# Reshaping a nanobody against a DUF7480 protein

Our target was a DUF7480 domain-containing protein from Enterobacteriaceae.

Target sequence: MFKAPKLWLLSVFLLSGCPGAGDRLTPSETTTVTLVSQNVCFSVPDAQDYWPSIIIIAPRNTPPKERWYREKPALNVKDGQLCLPPSFYTFKTQTPYIVEYVLLPGAKNSSEASRHIVAGFELTNGNIRALALNDSEISR

Starting nanobody sequence: QLQLVESGGGLVQAGGSMRLSCAASGTSFLYRMGWHRQAPGKQRELVAKIILSTAFYDDSVKGRFTISRDNTKNTVYLQMNSLKVEDTAVYYCAAAEGIAGSADYWGQGTQVTVSS

This is the structural model for those sequences.
Amino acid sequence: MFKAPKLWLLSVFLLSGCPGAGDRLTPSETTTVTLVSQNVCFSVPDAQDYWPSIIIIAPRNTPPKERWYREKPALNVKDGQLCLPPSFYTFKTQTPYIVEYVLLPGAKNSSEASRHIVAGFELTNGNIRALALNDSEISR
Amino acid sequence: QLQLVESGGGLVQAGGSMRLSCAASGTSFLYRMGWHRQAPGKQRELVAKIILSTAFYDDSVKGRFTISRDNTKNTVYLQMNSLKVEDTAVYYCAAAEGIAGSADYWGQGTQVTVSS
């Protein structure tokens, strides 16, 4: 009648220190940057109804207080791309830029997580050169 | 040089409310401020963050917690309502000079204990 034991049986896993979920609730994505008819365009895979709520643009190593930013910019994701026309921001040639933006889900997908994107690029005589991001610029 | 100074925290009954505050000392511009928590035996997890004026919440706290900031004081607040025993944790203020990646600055943490 007595066997019991205390469930040593299940004493099997007194593992404290469970792995955390959400250790990076919104990890960064990187993306491909292209030039389309004077527009700097960022690829947005699986765009659905995501829209840009925040964008930050600055030359690499610009102090945070001096960076250019907009909330709810007048931009849209179209055909899987977020395109910045020159009237929105004028990129200088031979200048390395870091661009960060936040995509929020639209009303039809309001339960989806936000997306955070960082990209580095430089314009060189009408071409885009992708930049490798250093550890302070991206974290997963 | 920049330091985050947390205040608030303590013991509260389930169903109760508590407000945490965190002030940043220094002159840096902090695009993102937020709150993480760590319960015993768990990894630290994001609870809420605010990037410029846009707030984001973990699903477990949506509708109960509200994050807000006072940009003139570099101060962030977490209003916690309808507290549950599972909200018991050390709460850490965090801040960053960009919108992506890990936080650049962390507070010392403040204990929140929710009793049934």
């Amino acid at each position: 009648m007595f066997k019991a034991p205390k469930l040593w049986l299940l004493s099997v896993f007194l593992l404290s220190g469970c792995p955390g979920a959400g250790d990076r609730l919104t990890p960064s994505e990187t993306t491909t940057v292209t030039l389309v008819s004077q527009n700097v365009c960022f690829s947005v895979p699986d765009a659905q109804d995501y829209w840009p709520s925040i964008i930050i643009i600055a030359p690499r190593n610009t102090p945070p207080k001096e960076r250019w930013y907009r909330e709810k910019p007048a931009l849209n994701v179209k055909d899987g791309q977020l395109c910045l026309p020159p009237s929105f921001y004028t990129f200088k040639t031979q200048t390395p830029y870091i661009v960060e933006y936040v995509l929020l889900p639209g009303a039809k997908n309001s339960s989806e997580a936000s997306r955070h994107i960082v990209a580095g690029f430089e314009l060189t005589n009408g071409n885009i050169r992708a930049l490798a991001l250093n550890d302070s610029e991206i974290s997963r | 040089q920049l330091q985050l100074v947390e205040s608030g925290g303590g013991l509260v009954q389930a169903g109760g409310s508590m407000r945490l505050s965190c002030a940043a000392s220094g002159t840096s511009f902090l695009y993102r401020m937020g709150w993480h928590r760590q319960a015993p035996g768990k990894q630290r997890e994001l609870v809420a963050k605010i990037i410029l004026s846009t707030a984001f919440y973990d699903d477990s706290v949506k509708g109960r917690f509200t994050i807000s900031r006072d940009n003139t004081k570099n101060t962030v607040y977490l209003q916690m309502n309808s507290l549950k025993v599972e909200d018991t944790a050390v709460y850490y203020c965090a801040a960053a000079e960009g919108i992506a990646g890990s936080a650049d600055y962390w507070g010392q943490g403040t204990q929140v204990t929710v009793s049934s």

Every structure and binding effect I describe was predicted by computation, not measured.

## Round 1

We began in the binder's CDR1 loop with p.Leu30Ile, where leucine had no consistent target contact. With this substitution, predicted affinity fell. Isoleucine found no partner either, so the contacts left the loss unexplained.

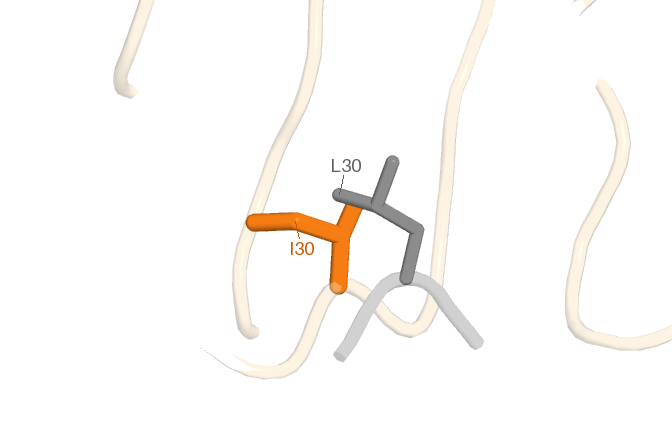
Here is p.Leu30Ile, old side chain gray and new orange, with no target residues (blue in other close-ups) near enough to draw. Each close-up shows one of several predicted models, with close polar atoms joined by dashes; a bond that most other predictions lack is treated as absent in the text.

## Round 2

Next door, p.Phe29Asp replaced a ring lying against target Pro64, Lys65 and Tyr69. The computed effect was strongly unfavorable for binding. The binder moved, and aspartate only grazed target Lys65. A short, charged group was probably a poor match for the nonpolar surface the ring had covered.

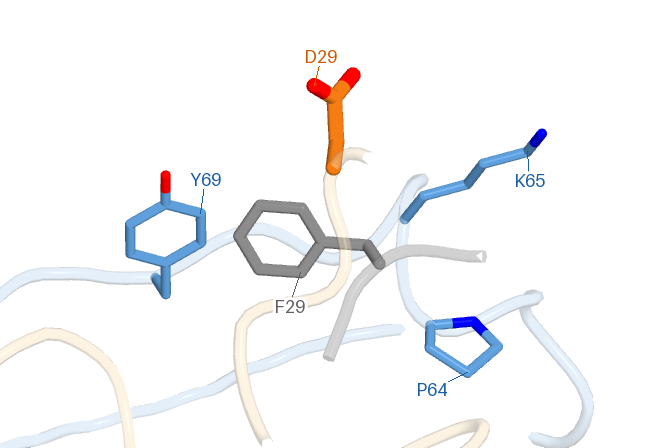
This shows p.Phe29Asp beside target Pro64, Lys65 and Tyr69.

## Round 3

Then p.Phe29Tyr, p.Ile51Leu and p.Phe56Asn came together. Binder Phe29 covered that same patch, while in CDR2, Ile51 touched target Ile54, and Phe56 touched target Val102, Leu104 and Ser114. The trio greatly weakened predicted binding. No reliable arrangement of the complex emerged, and I could not blame any one substitution.

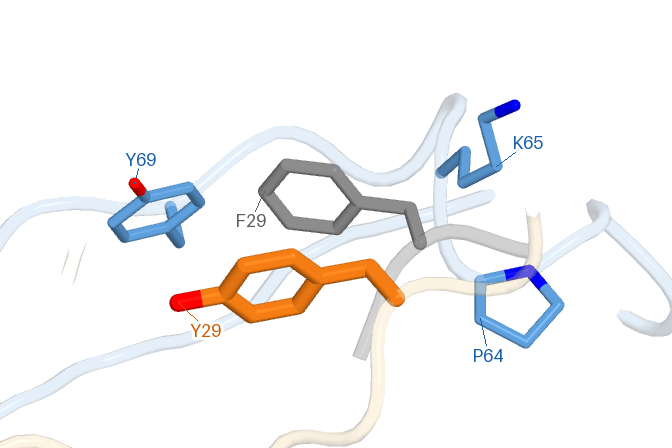
Here p.Phe29Tyr appears with target Pro64, Lys65 and Tyr69.

## Round 4

This round combined p.Tyr31Phe, p.Leu52Met and p.Thr54Trp. Binder Tyr31 touched target Ile56, Pro64 and Tyr69, hydrogen-bonding to the proline's backbone. Binder Leu52 met target Tyr69 and Glu71, and binder Thr54 only skimmed the surface.

Under this variant, the modelled interaction was disfavored, so the starting design stayed. The complex rearranged: tryptophan reached target Ser53, Glu71, Lys72 and Leu104, methionine traded target Tyr69 for Ile54, and phenylalanine, lacking a hydroxyl, lost the hydrogen bond. That loss may have contributed, but it was never isolated.

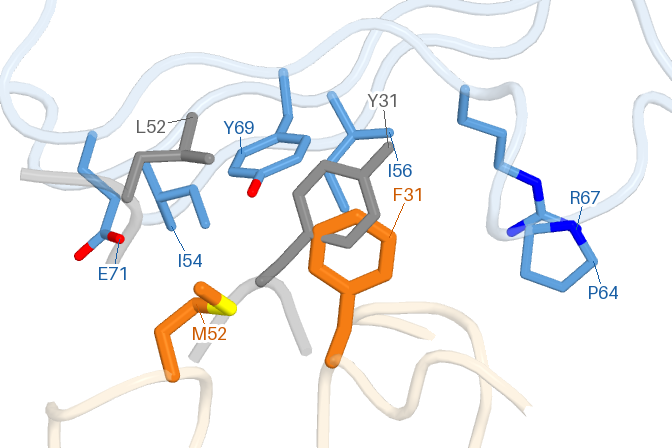
These are p.Tyr31Phe and p.Leu52Met among target Ile54, Ile56, Pro64, Tyr69 and Glu71.

## Round 5

With p.Ser28Phe, a CDR1 serine that had no regular target partner became aromatic. This variant was expected to bind more tightly than the start, and it became the best design so far.

The phenylalanine itself stayed clear of the target, but the binder resettled. Its Leu30 now met target Pro64, Arg67 and Tyr69, while its Phe29 left target Pro64 and Lys65. The benefit was probably indirect, through repositioning of the loop.

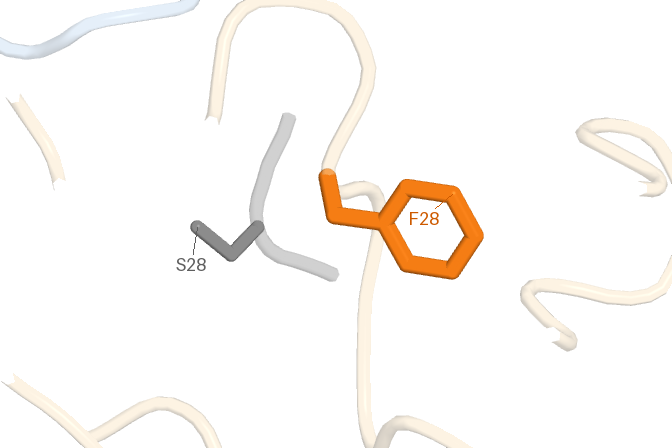
This is p.Ser28Phe, with no target residue within drawing range.

## Round 6

On that background p.Leu30Ile returned, with leucine now touching target Pro64, Arg67 and Tyr69. When the binder carried it, predicted affinity dropped. Isoleucine kept none of those contacts. Its branch close to the backbone may have suited the loop poorly, which would also fit round 1.

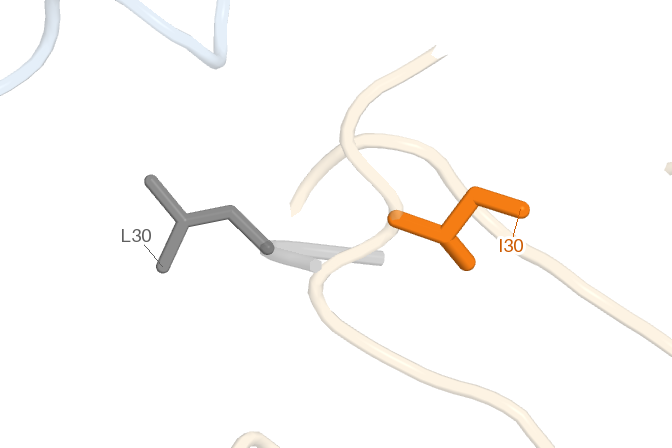
For p.Leu30Ile, the old binder is overlaid on the new pose, with no target residue close enough to show.

## Round 7

Next came p.Leu30Gly, p.Tyr31Thr and p.Ile99Lys. Binder Leu30 and Tyr31 shared the patch around target Pro64, while Ile99 in CDR3 touched target Glu100 and made a backbone hydrogen bond to it. The predicted effect on binding was severely unfavorable. The binder could not be placed with confidence. Shrinking both CDR1 side chains could have hurt, as could adding a charge.

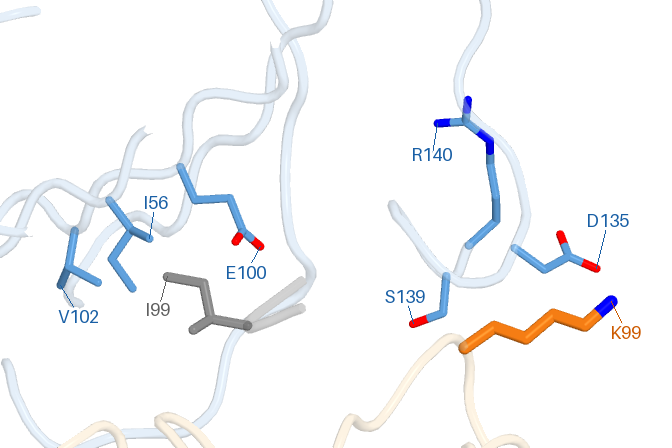
Overlaid on the earlier pose, p.Ile99Lys appears near target Ile56, Glu100 and Val102.

## Round 8

In CDR2, p.Phe56Ile removed a ring that by now spanned target Gly22, Asp23, Leu25, Ser114 and His116. It weakened modelled binding. Isoleucine retained only target Ser114, and as the binder shifted, its Tyr57 lost backbone hydrogen bonds with target Asp23 and Leu25. The broad ring had probably helped hold that target loop alongside.

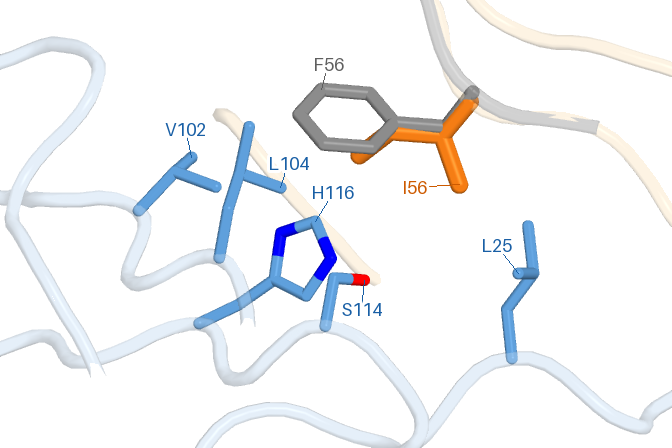
Here is p.Phe56Ile with target Leu25, Val102, Leu104, Ser114 and His116.

## Round 9

At the same site, p.Phe56Tyr added a hydroxyl to the ring between the target's Asp23 loop and His116. Under this variant, the predicted interaction was essentially unaffected, and phenylalanine stayed. Tyrosine still reached target Asp23, Leu25 and His116, suggesting that either aromatic ring could serve.

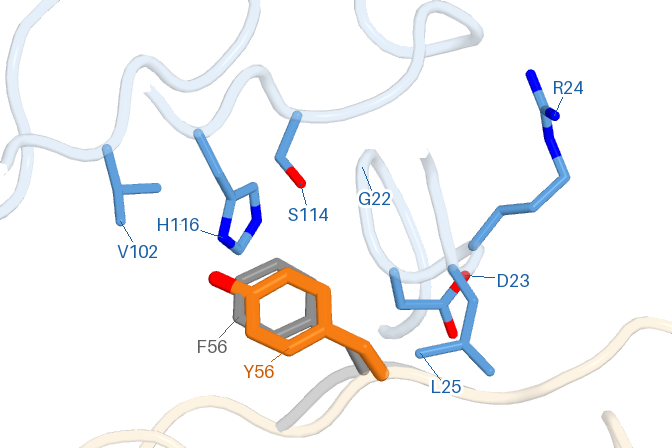
This shows p.Phe56Tyr near target Asp23, Leu25 and His116.

## Round 10

Back in CDR1, p.Leu30Ser replaced the leucine resting on target Pro64, Arg67 and Tyr69. The variant was expected to bind more weakly than the best design so far. Serine made no lasting contact, and the binder moved. It was probably too small and polar for this patch; given the isoleucine results, leucine's shape seemed to matter too.

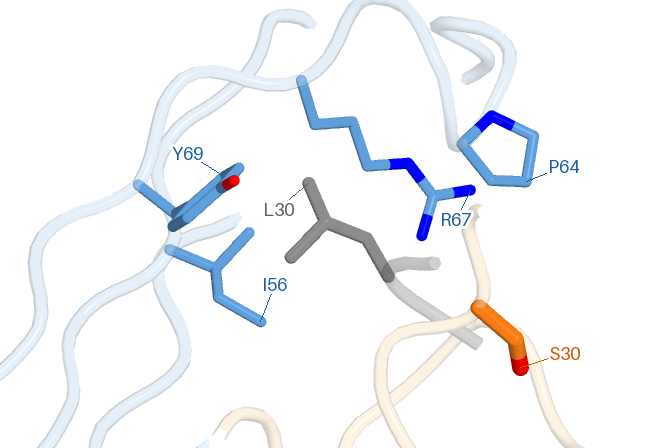
Here p.Leu30Ser appears with target Ile56, Pro64, Arg67 and Tyr69.

## Round 11

With p.Phe56Leu, we revisited the ring touching target Gly22, Asp23, Leu25, Ser114 and His116. Once the binder carried leucine, computed affinity declined. Of those partners only Gly22 was lost, so contacts explained little. Taken with isoleucine and tyrosine, the result suggested a preference for a flat aromatic face.

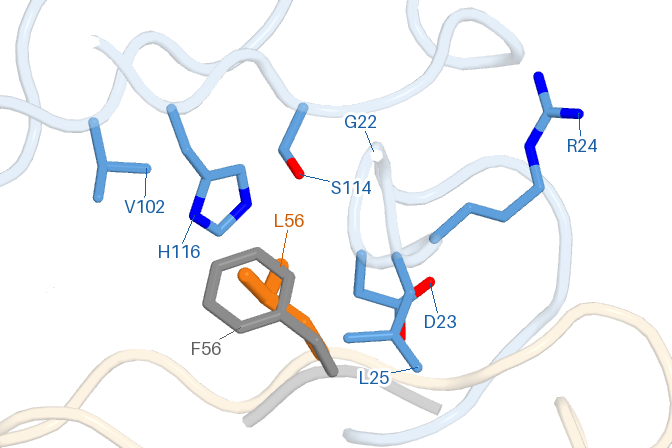
This is p.Phe56Leu among target Gly22, Asp23, Leu25, Ser114 and His116.

## Round 12

One position earlier, p.Ala55Thr enlarged a binder alanine that just brushed target Asp23. The effect was unfavorable for predicted binding. Threonine brushed the same residue, and the contacts offered no reason for the difference.

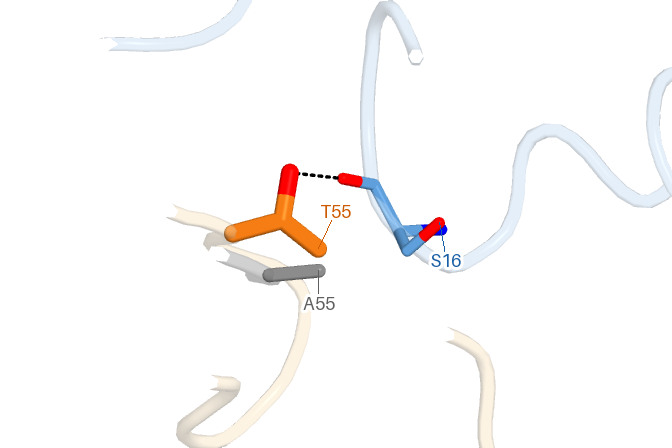
Here is p.Ala55Thr near target Ser16.

## Round 13

In CDR3, p.Ala100Leu changed an alanine that sat against target Val118, its backbone hydrogen-bonded to target Glu100 and Ser139. The substitution sharply weakened predicted binding.

Leucine actually added contacts, with target Ser28, His116 and Ile117. But hydrogen bonds vanished between binder Lys49 and target His116, and between binder Ser102 and target Asp135. I inferred that the extra bulk crowded a tight site.

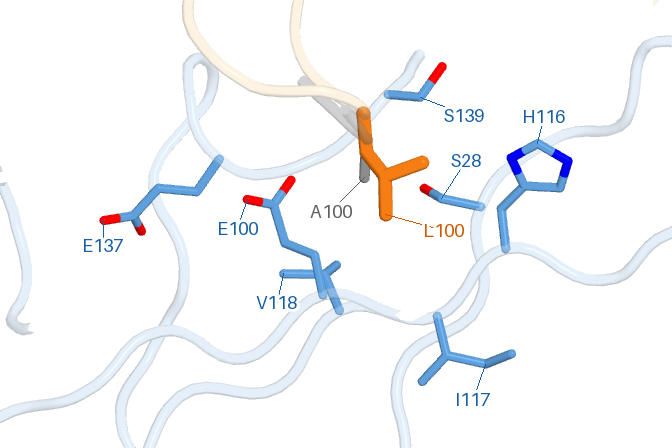
This shows p.Ala100Leu with target Ser28, Glu100, His116, Val118 and Ser139.

## Round 14

Then p.Leu52Gly removed a CDR2 side chain lying against target Tyr69 and Glu71. Under this variant, the computed interaction was heavily disfavored. Glycine scarcely reached the target, and the repositioned binder lost contacts from its Phe29 and Leu30 as well. Leucine had probably braced both loops, though glycine's flexibility may also have mattered.

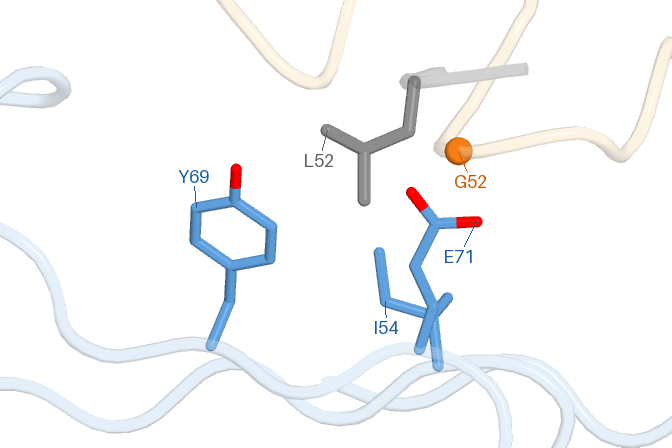
Here p.Leu52Gly sits beside target Ile54, Tyr69 and Glu71.

## Round 15

In CDR3, p.Gly98Ser replaced a glycine that only grazed target Arg67, Glu100 and Ser136. This variant was expected to bind more tightly than the best design so far, and it was carried forward. Serine hydrogen-bonded to the backbone of target Ser136. That bond plausibly outweighed losses elsewhere, including the link from binder Lys49 to target His116.

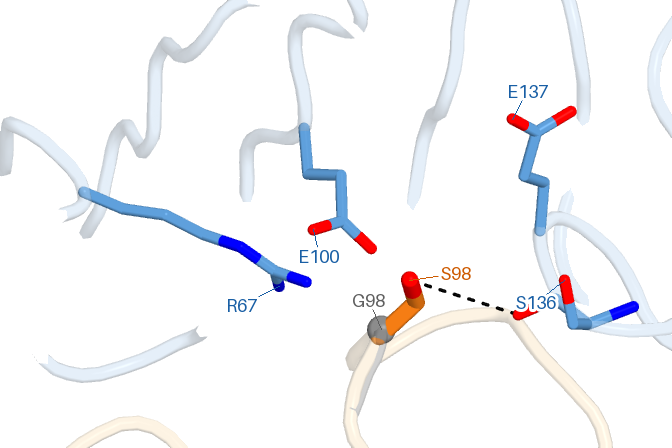
This is p.Gly98Ser with target Arg67, Glu100, Ser136 and Glu137.

## Round 16

Next, p.Lys49Tyr, p.Asp58Ser and p.Gly101Ala arrived together. In CDR2, Lys49 leaned on target Leu25, which binder Asp58 merely brushed; in CDR3, Gly101 skimmed target Asp135 through Ser139. With all three, predicted affinity rose, making this the best design so far.

Tyrosine lay against target Arg24, Leu25 and His116, hydrogen-bonding to the histidine and the leucine's backbone. Alanine met target Ser136, Glu137 and Ile138, while serine remained peripheral. The binder also shifted, and its Arg32 formed a salt bridge with target Asp23, although close to the like-charged target Arg24. A closer fit to both target loops probably helped, but no substitution could be credited alone.

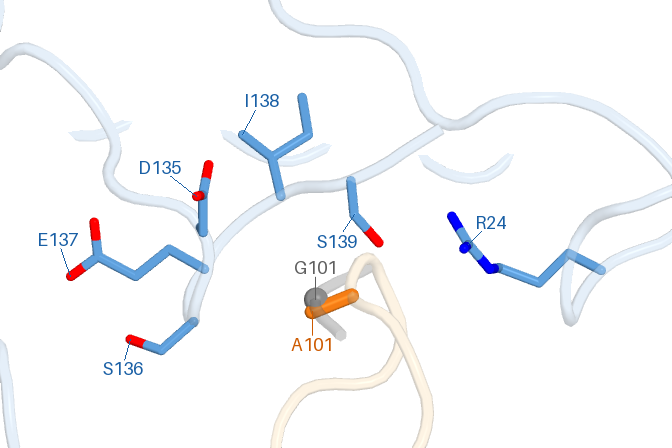
Here is p.Gly101Ala beside target Arg24 and Asp135 through Ser139.

## Round 17

With p.Ala100Ser, the binder alanine against target Val118 gained a hydroxyl. The predicted effect was roughly neutral for binding, so alanine stayed. Serine kept that contact and added a side-chain hydrogen bond to target Glu100, while a backbone bond to target Arg24 disappeared. Unlike leucine, it was apparently small enough to fit.

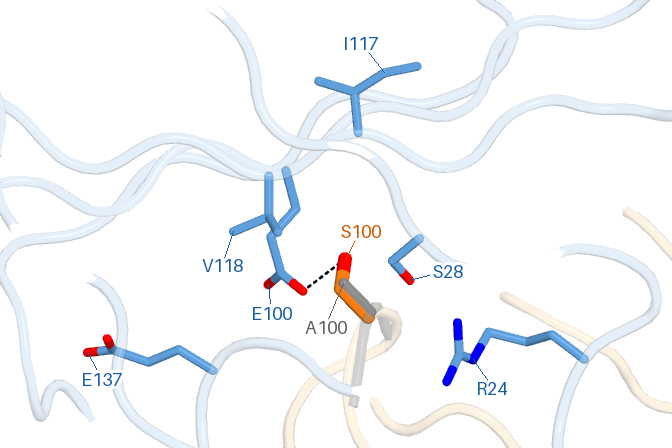
This shows p.Ala100Ser with target Arg24, Ser28, Glu100 and Val118.

## What the predictions favored

The best design overall came from round 16 and was predicted to bind far better than the start. It carried p.Ser28Phe, p.Lys49Tyr, p.Asp58Ser, p.Gly98Ser and p.Gly101Ala.

Final sequence: QLQLVESGGGLVQAGGSMRLSCAASGTFFLYRMGWHRQAPGKQRELVAYIILSTAFYSDSVKGRFTISRDNTKNTVYLQMNSLKVEDTAVYYCAAAESIAASADYWGQGTQVTVSS

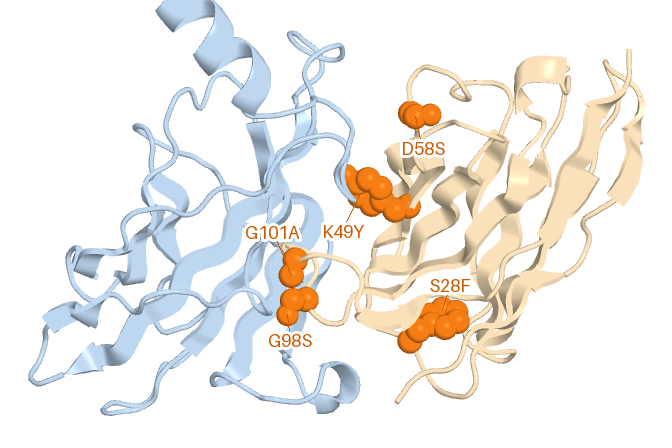
The whole final complex shows the target in pale blue, the binder in pale orange and the substituted side chains as orange spheres.

So what did this target want? Around its Pro64 and Tyr69, the predictions favored substantial, mostly nonpolar side chains: binder Phe29, Leu30 and Leu52, with Tyr31 alongside and Phe28 apparently helping indirectly. They favored an aromatic ring at binder position 56 and, within a combined change, Tyr49 linking target Leu25 and His116.

In CDR3, binder Ile99 covered target Ile56 while backbone hydrogen bonds held target Glu100 and Ser139. Its neighbors did best small: serine at 98, alanine or serine at 100 and, less certainly, alanine at 101.

The binder changes to avoid, by these predictions, were aspartate at 29, isoleucine or serine at 30, glycine at 52, threonine at 55, aliphatic side chains at 56, and bulk at 100, even when it added contacts.